Nanobody substitutions against a Caulobacter 2'-5' RNA ligase

The target is a 2'-5' RNA ligase from Caulobacter, possibly a single domain of it: MPDTLQLGLPGLESPTPTDRLMFLLYPDRRTAERIALEAARLKRASGLAGPLLQTGRLHITLHHLGDYAGLPNDIVSKGRFAGDAVEAGAFEVVFDRAASFANRSGNNPFTLQGGEGIQPLIAFQKALGEKMAGAALRPDRSFTPHITLLYDRQVMPEQAITPISWTVSRFALVQSKLGRTQHIVLREWDLG

The starting binder is a nanobody, numbered sequentially along its chain: EVQLVESGGGLVQPGGSLRLSCAASGFTVSRSNMAWFRQAPGKEREFVAESLASGTKYYGASVVGRFTMSRDDSKNTVYLQMNSLRAEDTAVYYCAAVVRDSSGRATIYWGQGTLVTVSS

Co-folded model of the target and the binder:
């Protein structure tokens, strides 16, 4: 059935989202490999059963722009315009602890987290949010920087790790195919 | 000082055409990403078109095939040619620019807007 005949009918159920649009960043290859090694050590030491995320999928989500049944050109174009307006240099981040977030589904992300060493990342996420607002997008109101290592039924308390640090020099606008663990980079930007 | 001044809005019948202009001062259009947005009463501002400094162009799904964005670098001006206009194109149209200073700092600037009314 064509959906166009129903566009003017309030209250109709929205289609199930298939795509998620995000700003995110990836660690460089060497750092991602260091994170993957630490993740394997932590999984073994903690007795966690969930499979490790692939090294190439390790990332930090900066802003969630929305979930859609097919990405609207409008939101993608606003995302590109916002990213184009970012004025930031590269910055260092340090992740020095690991902890789980509790999830209603019981599929709990076990993550790397930080303290003072992630303050430059918080500042960057806020600056990007200001450019998003200037491009008629709605930035995330809260931000807890983290790198998901795996999902598990167990919830691990916070624990210290040997710090992992690197220089963040790029960020990306990314389409995630929900249910397919596939990220498509729509645009990348170099920092300073 | 950076300024963007839109003109060319007005009343037009459905199926008609209009050409909007955005005259820029205080920066060089040829080096900047330029865009058109619109806002209908009671609605959020909507992306219409973007022209990158590189020449790459993007269009909103609701206008693709009907609207064409162009630049005239010698006049430091961008244009929006709007064809096959529909009632739903009624909005205030805004020009926007990403302007980088000599330090690489980027700021988004907005024009004042020009009203386009599509009505029989």
């Amino acid at each position: 059935m064509p959906d166009t005949l129903q566009l003017g009918l309030p209250g109709l159920e929205s289609p199930t989202p298939t795509d998620r649009l995000m700003f995110l960043l990836y660690p460089d290859r060497r750092t991602a490999e260091r994170i993957a090694l630490e993740a394997a050590r932590l999984k073994r030491a903690s007795g966690l059963a969930g499979p490790l995320l692939q090294t190439g999928r390790l990332h930090i989500t900066l802003h969630h722009l929305g979930d859609y049944a097919g990405l609207p050109n409008d939101i993608v174009s606003k995302g590109r315009f916002a990213g184009d307006a970012v004025e930031a240099g590269a910055f260092e981040v340090v992740f020095d602890r690991a902890a789980s977030f509790a999830n209603r589904s019981g599929n709990n992300p076990f993550t790397l987290q930080g303290g003072e060493g992630i303050q430059p990342l918080i500042a960057f996420q806020k600056a990007l949010g200001e450019k998003m607002a200037g491009a008629a997008l709605r930035p995330d109101r809260s931000f807890t920087p983290h790198i998901t290592l795996l999902y598990d039924r167990q919830v691990m308390p916070e624990q210290a790790i040997t710090p992992i640090s690197w220089t963040v020099s790029r960020f990306a606008l990314v389409q995630s195919k929900l249910g397919r663990t596939q990220h498509i980079v729509l645009r990348e930007w170099d920092l300073g | 000082e950076v300024q963007l001044v839109e003109s060319g809005g007005g009343l037009v019948q459905p199926g008609g055409s209009l050409r909007l202009s955005c005259a820029a001062s205080g920066f060089t259009v040829s080096r900047s990403n330029m865009a058109w947005f619109r806002q209908a009463p009671g609605k959020e501002r909507e992306f219409v078109a973007e022209s990158l400094a590189s020449g790459t162009k993007y269009y909103g799904a609701s206008v693709v095939g009907r609207f064409t964005m162009s630049r005239d670098d010698s006049k430091n001006t961008v244009y929006l040619q709007m064809n096959s206009l529909r009632a739903e194109d009624t909005a205030v149209y805004y020009c926007a620019a990403v302007v980088r200073d000599s330090s690489g700092r980027a700021t988004i600037y907005w024009g004042q807007g020009t009203l386009v009314t599509v009505s029989s």

All structures and binding changes here are computed predictions, not laboratory measurements.

The first step makes two substitutions in the binder, Y58→L in CDR2 and A96→Y in CDR3. Y58 rests against target R80, and A96 against target F81. Together they push predicted binding sharply downward, and the starting design remains the running best. The variant has no reliable placement on the target. Leucine gives up a flat ring beside the arginine, and tyrosine may be too bulky for the alanine's space, but the pair cannot separate these explanations.

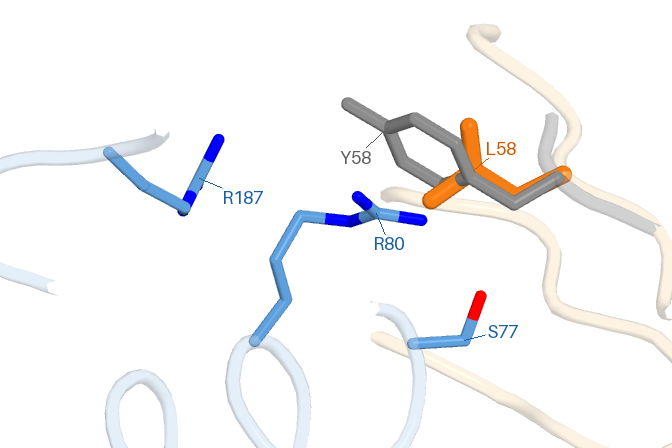
Y58→L near target S77, R80 and R187, with the variant laid onto the earlier pose, the old side chain gray, the new one orange and target residues blue. Each close-up shows one of several predicted models, with close polar atoms joined by dashes; the discussion ignores those that don't recur across predictions.

The second step combines A35→V in CDR1, where alanine touches target F81, with Y58→E, which replaces the ring against target R80. This variant is dropped, as it is predicted to bind far worse. Again no dependable pose emerges. Glutamate could in principle pair with the arginine, but any such attraction appears insufficient when the ring is gone and valine adds bulk beside the phenylalanine.

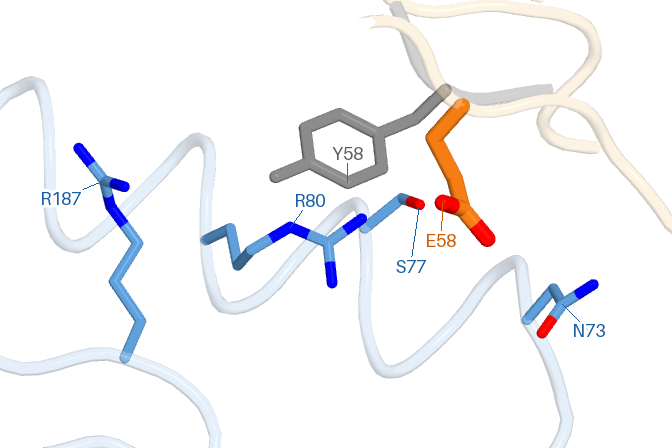
Y58→E with target N73, S77, R80 and R187.

The third step makes A106→V and I108→V in CDR3. A106 touches target A85 and forms a backbone hydrogen bond to target K131, while I108 lies against target F81, A85 and G134. The variant behaves in the model much like the running best and is not adopted. Both valines touch A85, and V108 keeps F81, but the K131 bond and G134 contact disappear. So do the hydrogen bonds from binder R100 and W110 to the backbones of target D84 and G134. The retained nonpolar packing may matter more than these bonds.

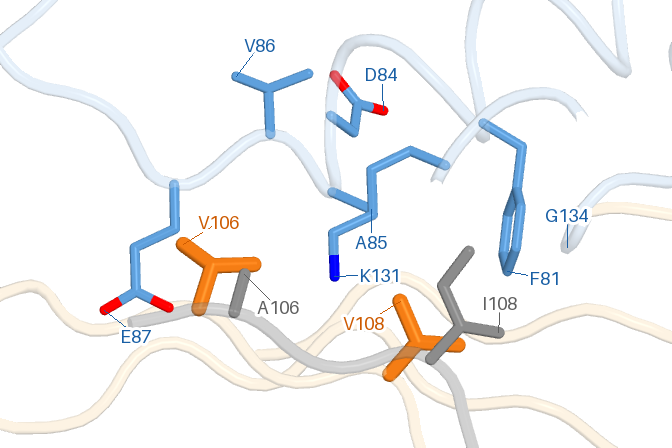
A106→V and I108→V with target F81, D84, A85, K131 and G134.

The fourth step makes Y58→T alone, exchanging the CDR2 ring that meets target R80 for a short polar side chain. Benchmarked against the running best, it ranks far lower for predicted binding and is set aside. No convincing complex is modelled. An aromatic face can lie along an arginine and interact favorably with its charge, which threonine cannot do. Losing the tyrosine could therefore be enough to explain the first two steps as well.

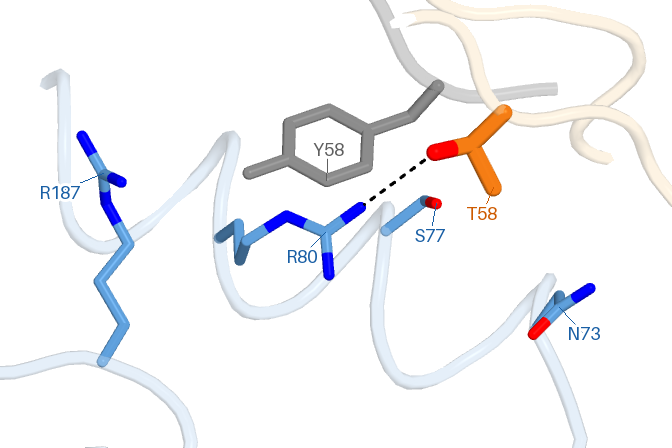
Y58→T with target N73, S77, R80 and R187.

The fifth step tries A106→H and I108→S, replacing the CDR3 residues that share target A85 and reach K131, F81 and G134. The pair is predicted to reduce affinity and is not kept. H106 now touches target D84, S108 retains only F81, and the binder shifts. Binder V98 and T107 gain contacts with target D84 and E87, respectively, while framework F37, R45 and F47 lose contacts with target K78 and D74. Unlike the two valines, these more polar side chains seem unable to hold the loop over A85.

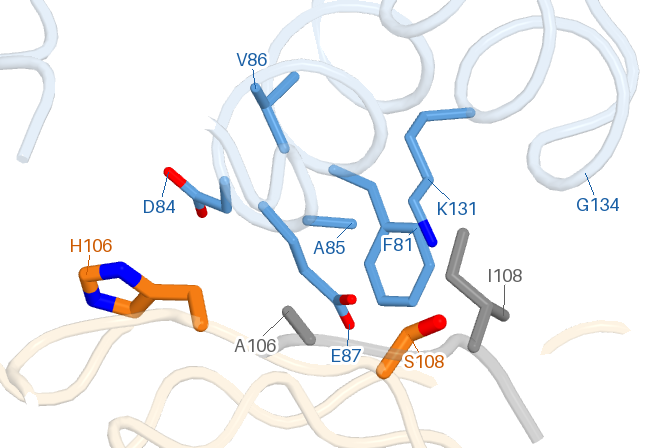
I108→S and A106→H with target F81, D84, A85, E87, K131 and G134.

The sixth step shortens a CDR3 side chain with V98→A, where valine contacts target F81 and A85. This drives predicted binding steeply down, so valine stays. A98 makes no consistent contact with the target, and binder R100 loses its hydrogen bond to the backbone of target D84. A lone methyl group is probably too short to reach the target helix.

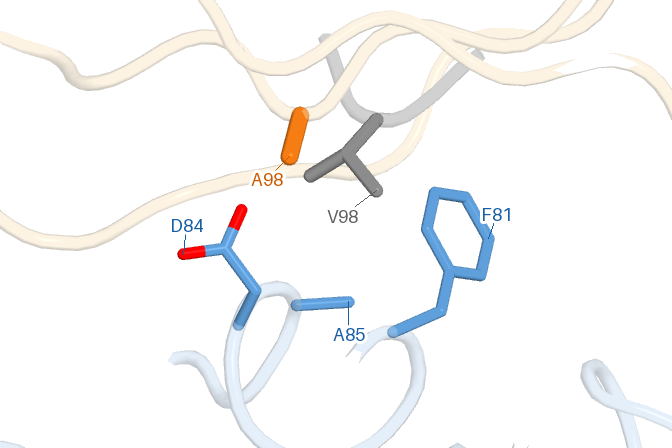
V98→A with target F81, D84 and A85.

The seventh step makes E50→V in CDR2. The glutamate lies against target F81 and close to the like charge of target D84. The variant is rejected, with much weaker binding expected. Its position on the target is uncertain. Removing a repulsion might seem helpful, but the glutamate's length or charge apparently supplies something that a short, branched hydrocarbon cannot.

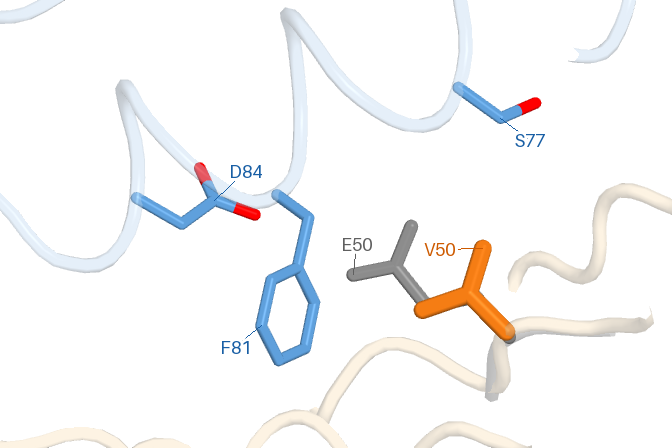
E50→V with target S77, F81 and D84.

The eighth step makes T107→K in CDR3, where threonine only grazes target K131. The variant behaves as a weaker binder in the prediction and is left behind. K107 brushes target E87 without forming a salt bridge, and binder W110 loses its hydrogen bond to the backbone of target G134. A positive charge near K131 may disturb the loop, though such slight contacts leave the cause unclear.

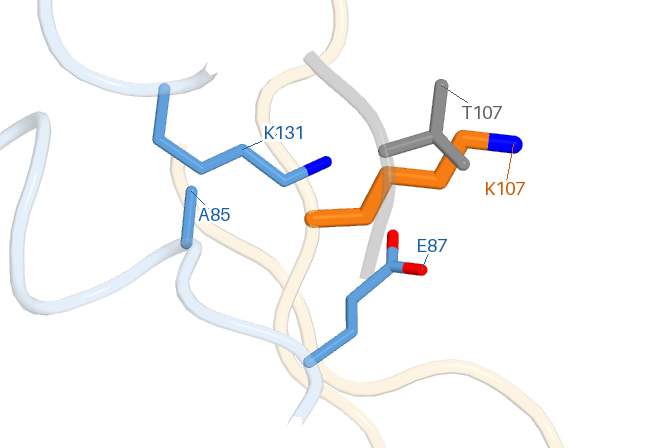
T107→K with target A85, E87 and K131.

The ninth step combines L52→A in CDR2 with V98→T in CDR3. L52 has only glancing contact with target D84 and R187, while V98 meets target F81 and A85. Compared with the running best, the variant ranks higher for predicted binding, and both substitutions are carried forward. A52 has no lasting target contact, T98 keeps A85 but loses F81, and binder F47 loses its packing against target K78. These losses do not explain the gain. Threonine preserves the branched shape that alanine lacked at position 98, and trimming the leucine may let the binder settle differently, but neither can be credited alone.

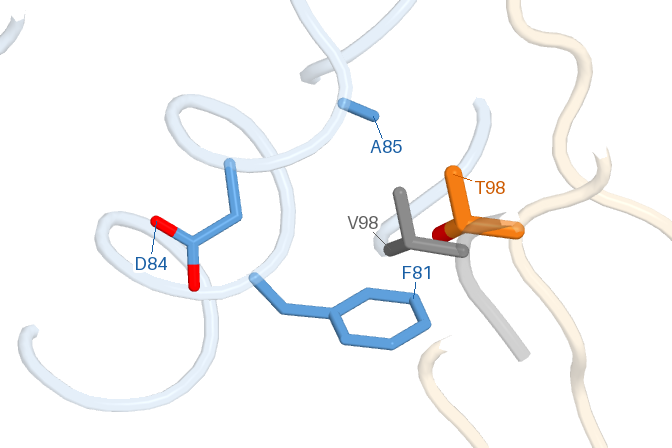
V98→T with target F81, D84 and A85.

The tenth step reverses a CDR2 charge with E50→K. In the new running best, E50 forms a salt bridge with target R80 while still lying against F81 and near D84. The substitution is predicted to cut affinity severely and is discarded. The model finds no trustworthy pose. Lysine might complement D84, but it would also face the positive R80. With the valine result, this suggests that pairing with R80 outweighs the cost of sitting near D84.

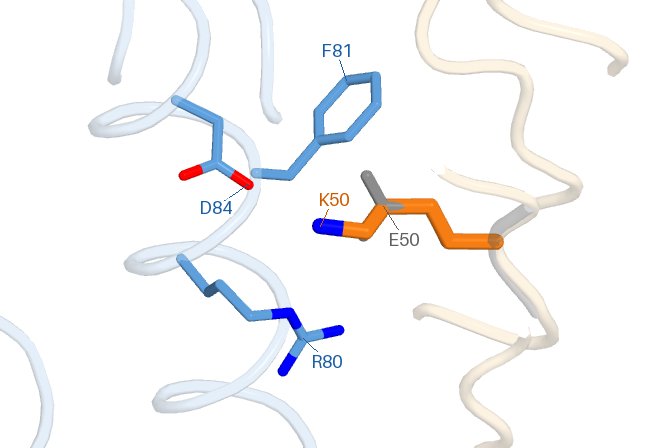
E50→K near target R80, F81 and D84, with the variant laid onto the earlier pose.

The eleventh step makes N33→L in CDR1. The asparagine, which hydrogen-bonds to target D84 in the starting design, only lightly touches F81 and D84 in the running best. Predicted binding falls a long way, and asparagine is retained. The variant cannot be placed with confidence. Leucine is similar in size but offers no side-chain hydrogen bond, so it may leave the aspartate covered and without a polar partner.

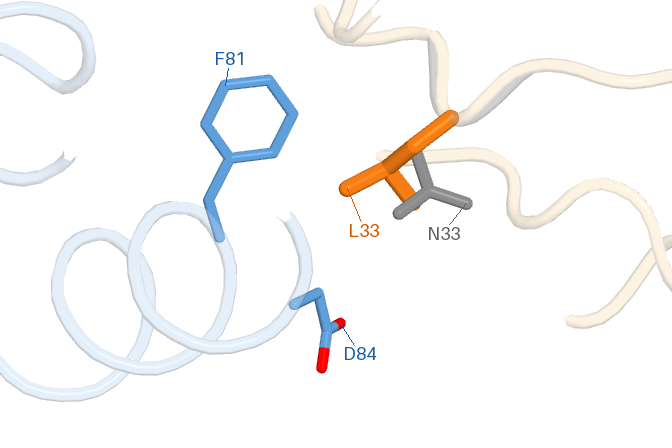
N33→L near target F81 and D84, with the variant laid onto the earlier pose.

The twelfth step pairs Y59→H in CDR2 with T107→N in CDR3. The old residues just brush target N73 and K131, respectively. This variant is predicted to bind better and becomes the running best. The new side chains make the same faint contacts, while binder A106 gains packing against target E87 and binder R100 loses its hydrogen bond to the backbone of target D84. A small adjustment of CDR3 is plausible, but the contacts neither account clearly for the improvement nor show which substitution causes it.

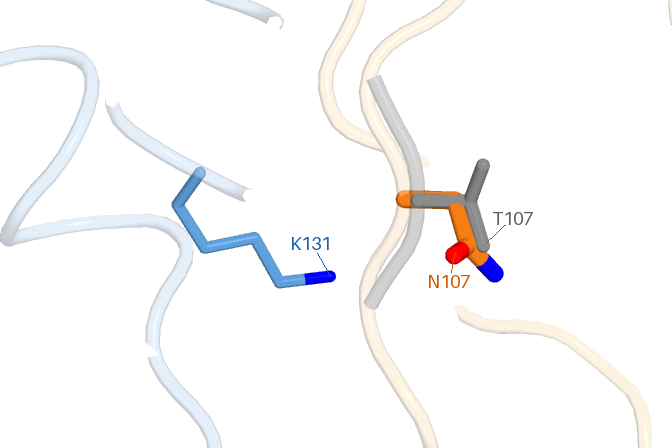
T107→N with target K131.

The thirteenth step makes T98→I in CDR3, where threonine contacts only target A85. The variant behaves as an improved binder in the model and takes over as the running best. I98 packs against target F81, D84 and A85, and binder E46 no longer sits close to the like charge of target D74. Isoleucine keeps the branching of valine and threonine while reaching farther, so it probably fills the space against the helix more completely.

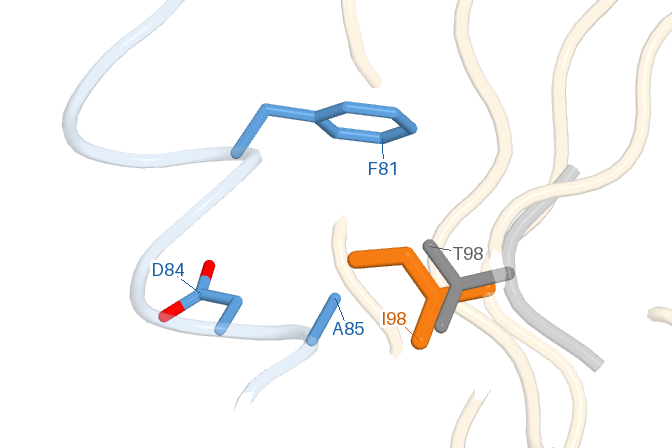
T98→I with target F81, D84 and A85.

The fourteenth step introduces N107→W and I108→R in CDR3. N107 skims target K131, and I108 now covers target F81, A85, G134 and A135. Set against the running best, the pair ranks far lower for predicted binding and is not taken up. No credible pose results. Arginine would bring a charge onto a nonpolar patch near K131, and tryptophan adds considerable bulk next door, so either could be responsible.

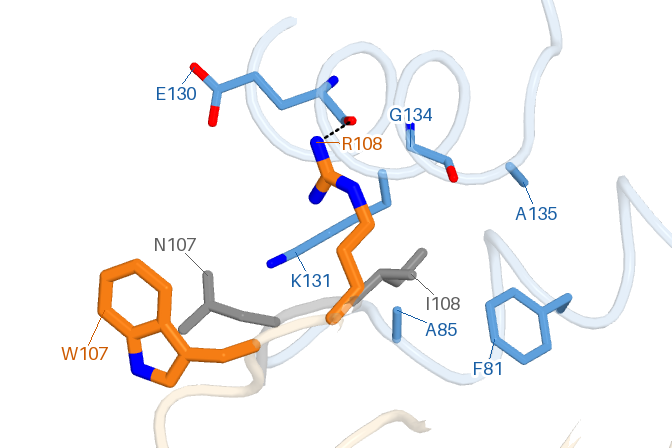
I108→R and N107→W with target F81, A85, K131, G134 and A135.

The fifteenth step makes I98→T and G104→P in CDR3. I98 contacts target F81, D84 and A85, while G104 lies at the fringe of target E87. The combination is expected to lower affinity greatly and is dropped. It has no well-defined pose. Since the variant is simply the design from the twelfth step plus proline, that residue is the likely cause of the lost pose, perhaps by forbidding a loop shape that glycine allows.

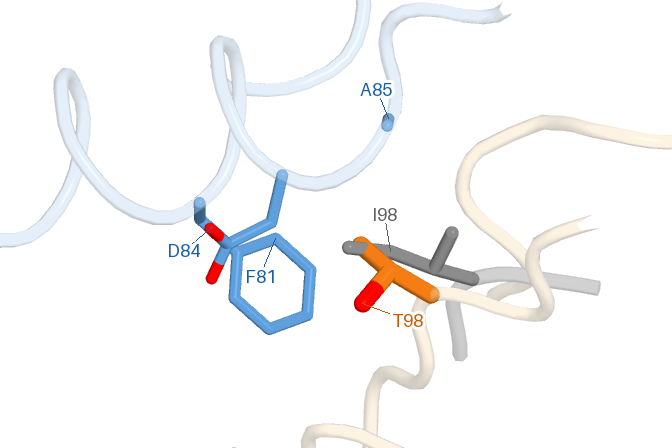
I98→T with target F81, D84 and A85.

The sixteenth step combines R100→N and I108→Y in CDR3. R100 now makes only marginal contact with target E87, whereas I108 sits on target F81, A85, G134 and A135. The pair sends predicted binding far downward, leaving the running best unchanged. The modelled complex is unreliable. Tyrosine may be too large and rigid for the isoleucine's site, although removing a positive charge near E87 could also contribute.

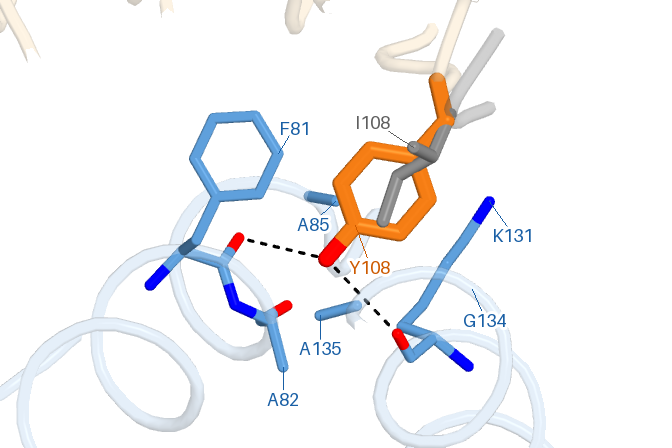
I108→Y with target F81, A85, K131, G134 and A135.

The seventeenth step makes G104→T and I108→L in CDR3, altering the glycine at the edge of target E87 and the isoleucine over F81, A85, G134 and A135. The variant is predicted to bind worse and is passed over. T104 grazes target E87 and A88, while L108 keeps F81 and G134 but loses A85 and A135. Binder F37 loses its contact with target K78, W110 loses its hydrogen bond to G134, and binder E46 again approaches target D74. Leucine branches farther from the backbone and may fit less well, though the threonine could share the blame.

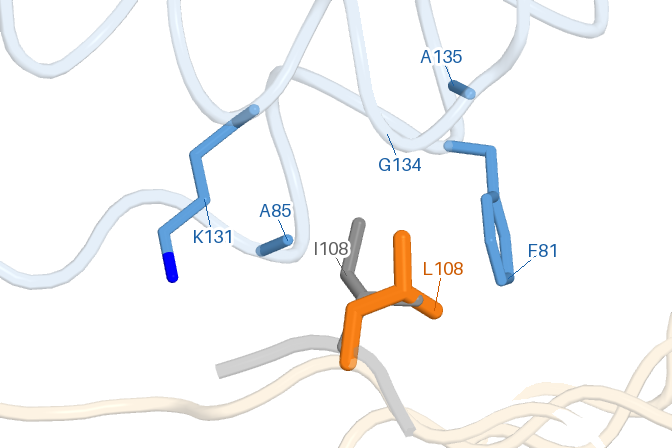
I108→L with target F81, A85, K131, G134 and A135.

The eighteenth step pairs Y58→H in CDR2, where tyrosine lies on target R80, with I108→L at the same patch of target F81, A85, G134 and A135. The variant behaves as a much poorer binder in the prediction and is not kept. H58 still touches R80, but binder E50 loses its salt bridge to that arginine. L108 again misses A85 and A135, and binder E46 again nears target D74. The repeated loss of packing points to leucine's shape, while the larger fall here suggests that histidine's smaller ring is an inadequate replacement for tyrosine.

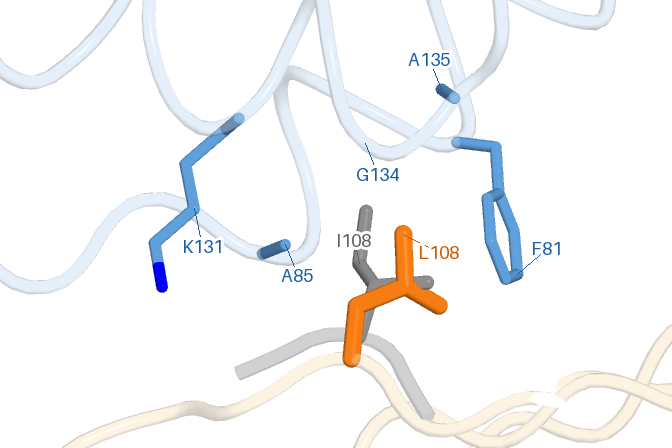
I108→L with target F81, A85, K131, G134 and A135.

The best design overall comes from the thirteenth step and carries L52→A, Y59→H, V98→I and T107→N. It has a confidently modelled interface and is predicted to bind far better than the start.

Its sequence is: EVQLVESGGGLVQPGGSLRLSCAASGFTVSRSNMAWFRQAPGKEREFVAESAASGTKYHGASVVGRFTMSRDDSKNTVYLQMNSLRAEDTAVYYCAAIVRDSSGRANIYWGQGTLVTVSS

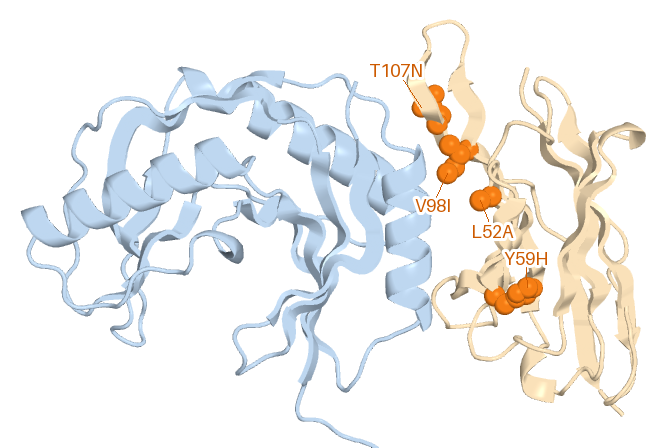
The whole final complex, with the target pale blue, the binder pale orange and the side chains that differ from the start as orange spheres.

The predictions favor a binder that fits closely around target F81 and A85. Binder A35, F37, E50, A96, I98 and I108 surround the phenylalanine, and A106 joins the two isoleucines on A85. Isoleucine is the preferred residue among those tried at position 98. It also suits position 108, where it extends to target G134 and A135, although valine is tolerated alongside V106. Positions 35 and 96 are most safely left small, though enlargement was tried only together with loss of Y58.

Around this core, the predictions favor tyrosine at binder position 58 and glutamate at 50 for target R80, and asparagine at 33 to hydrogen-bond with target D84. The framework adds support that was not varied directly: E44 forms a salt bridge with target R138, and R45, F47, A61 and W110 make hydrogen bonds involving backbone atoms with target K78, D74, N73 and G134, respectively. The changes to avoid are replacing binder Y58, E50 or N33, shrinking position 98 to alanine, and placing proline at 104 or lysine at 107. Serine, arginine, tyrosine and leucine at 108 also appear unfavorable, with the caution that each was accompanied by another substitution.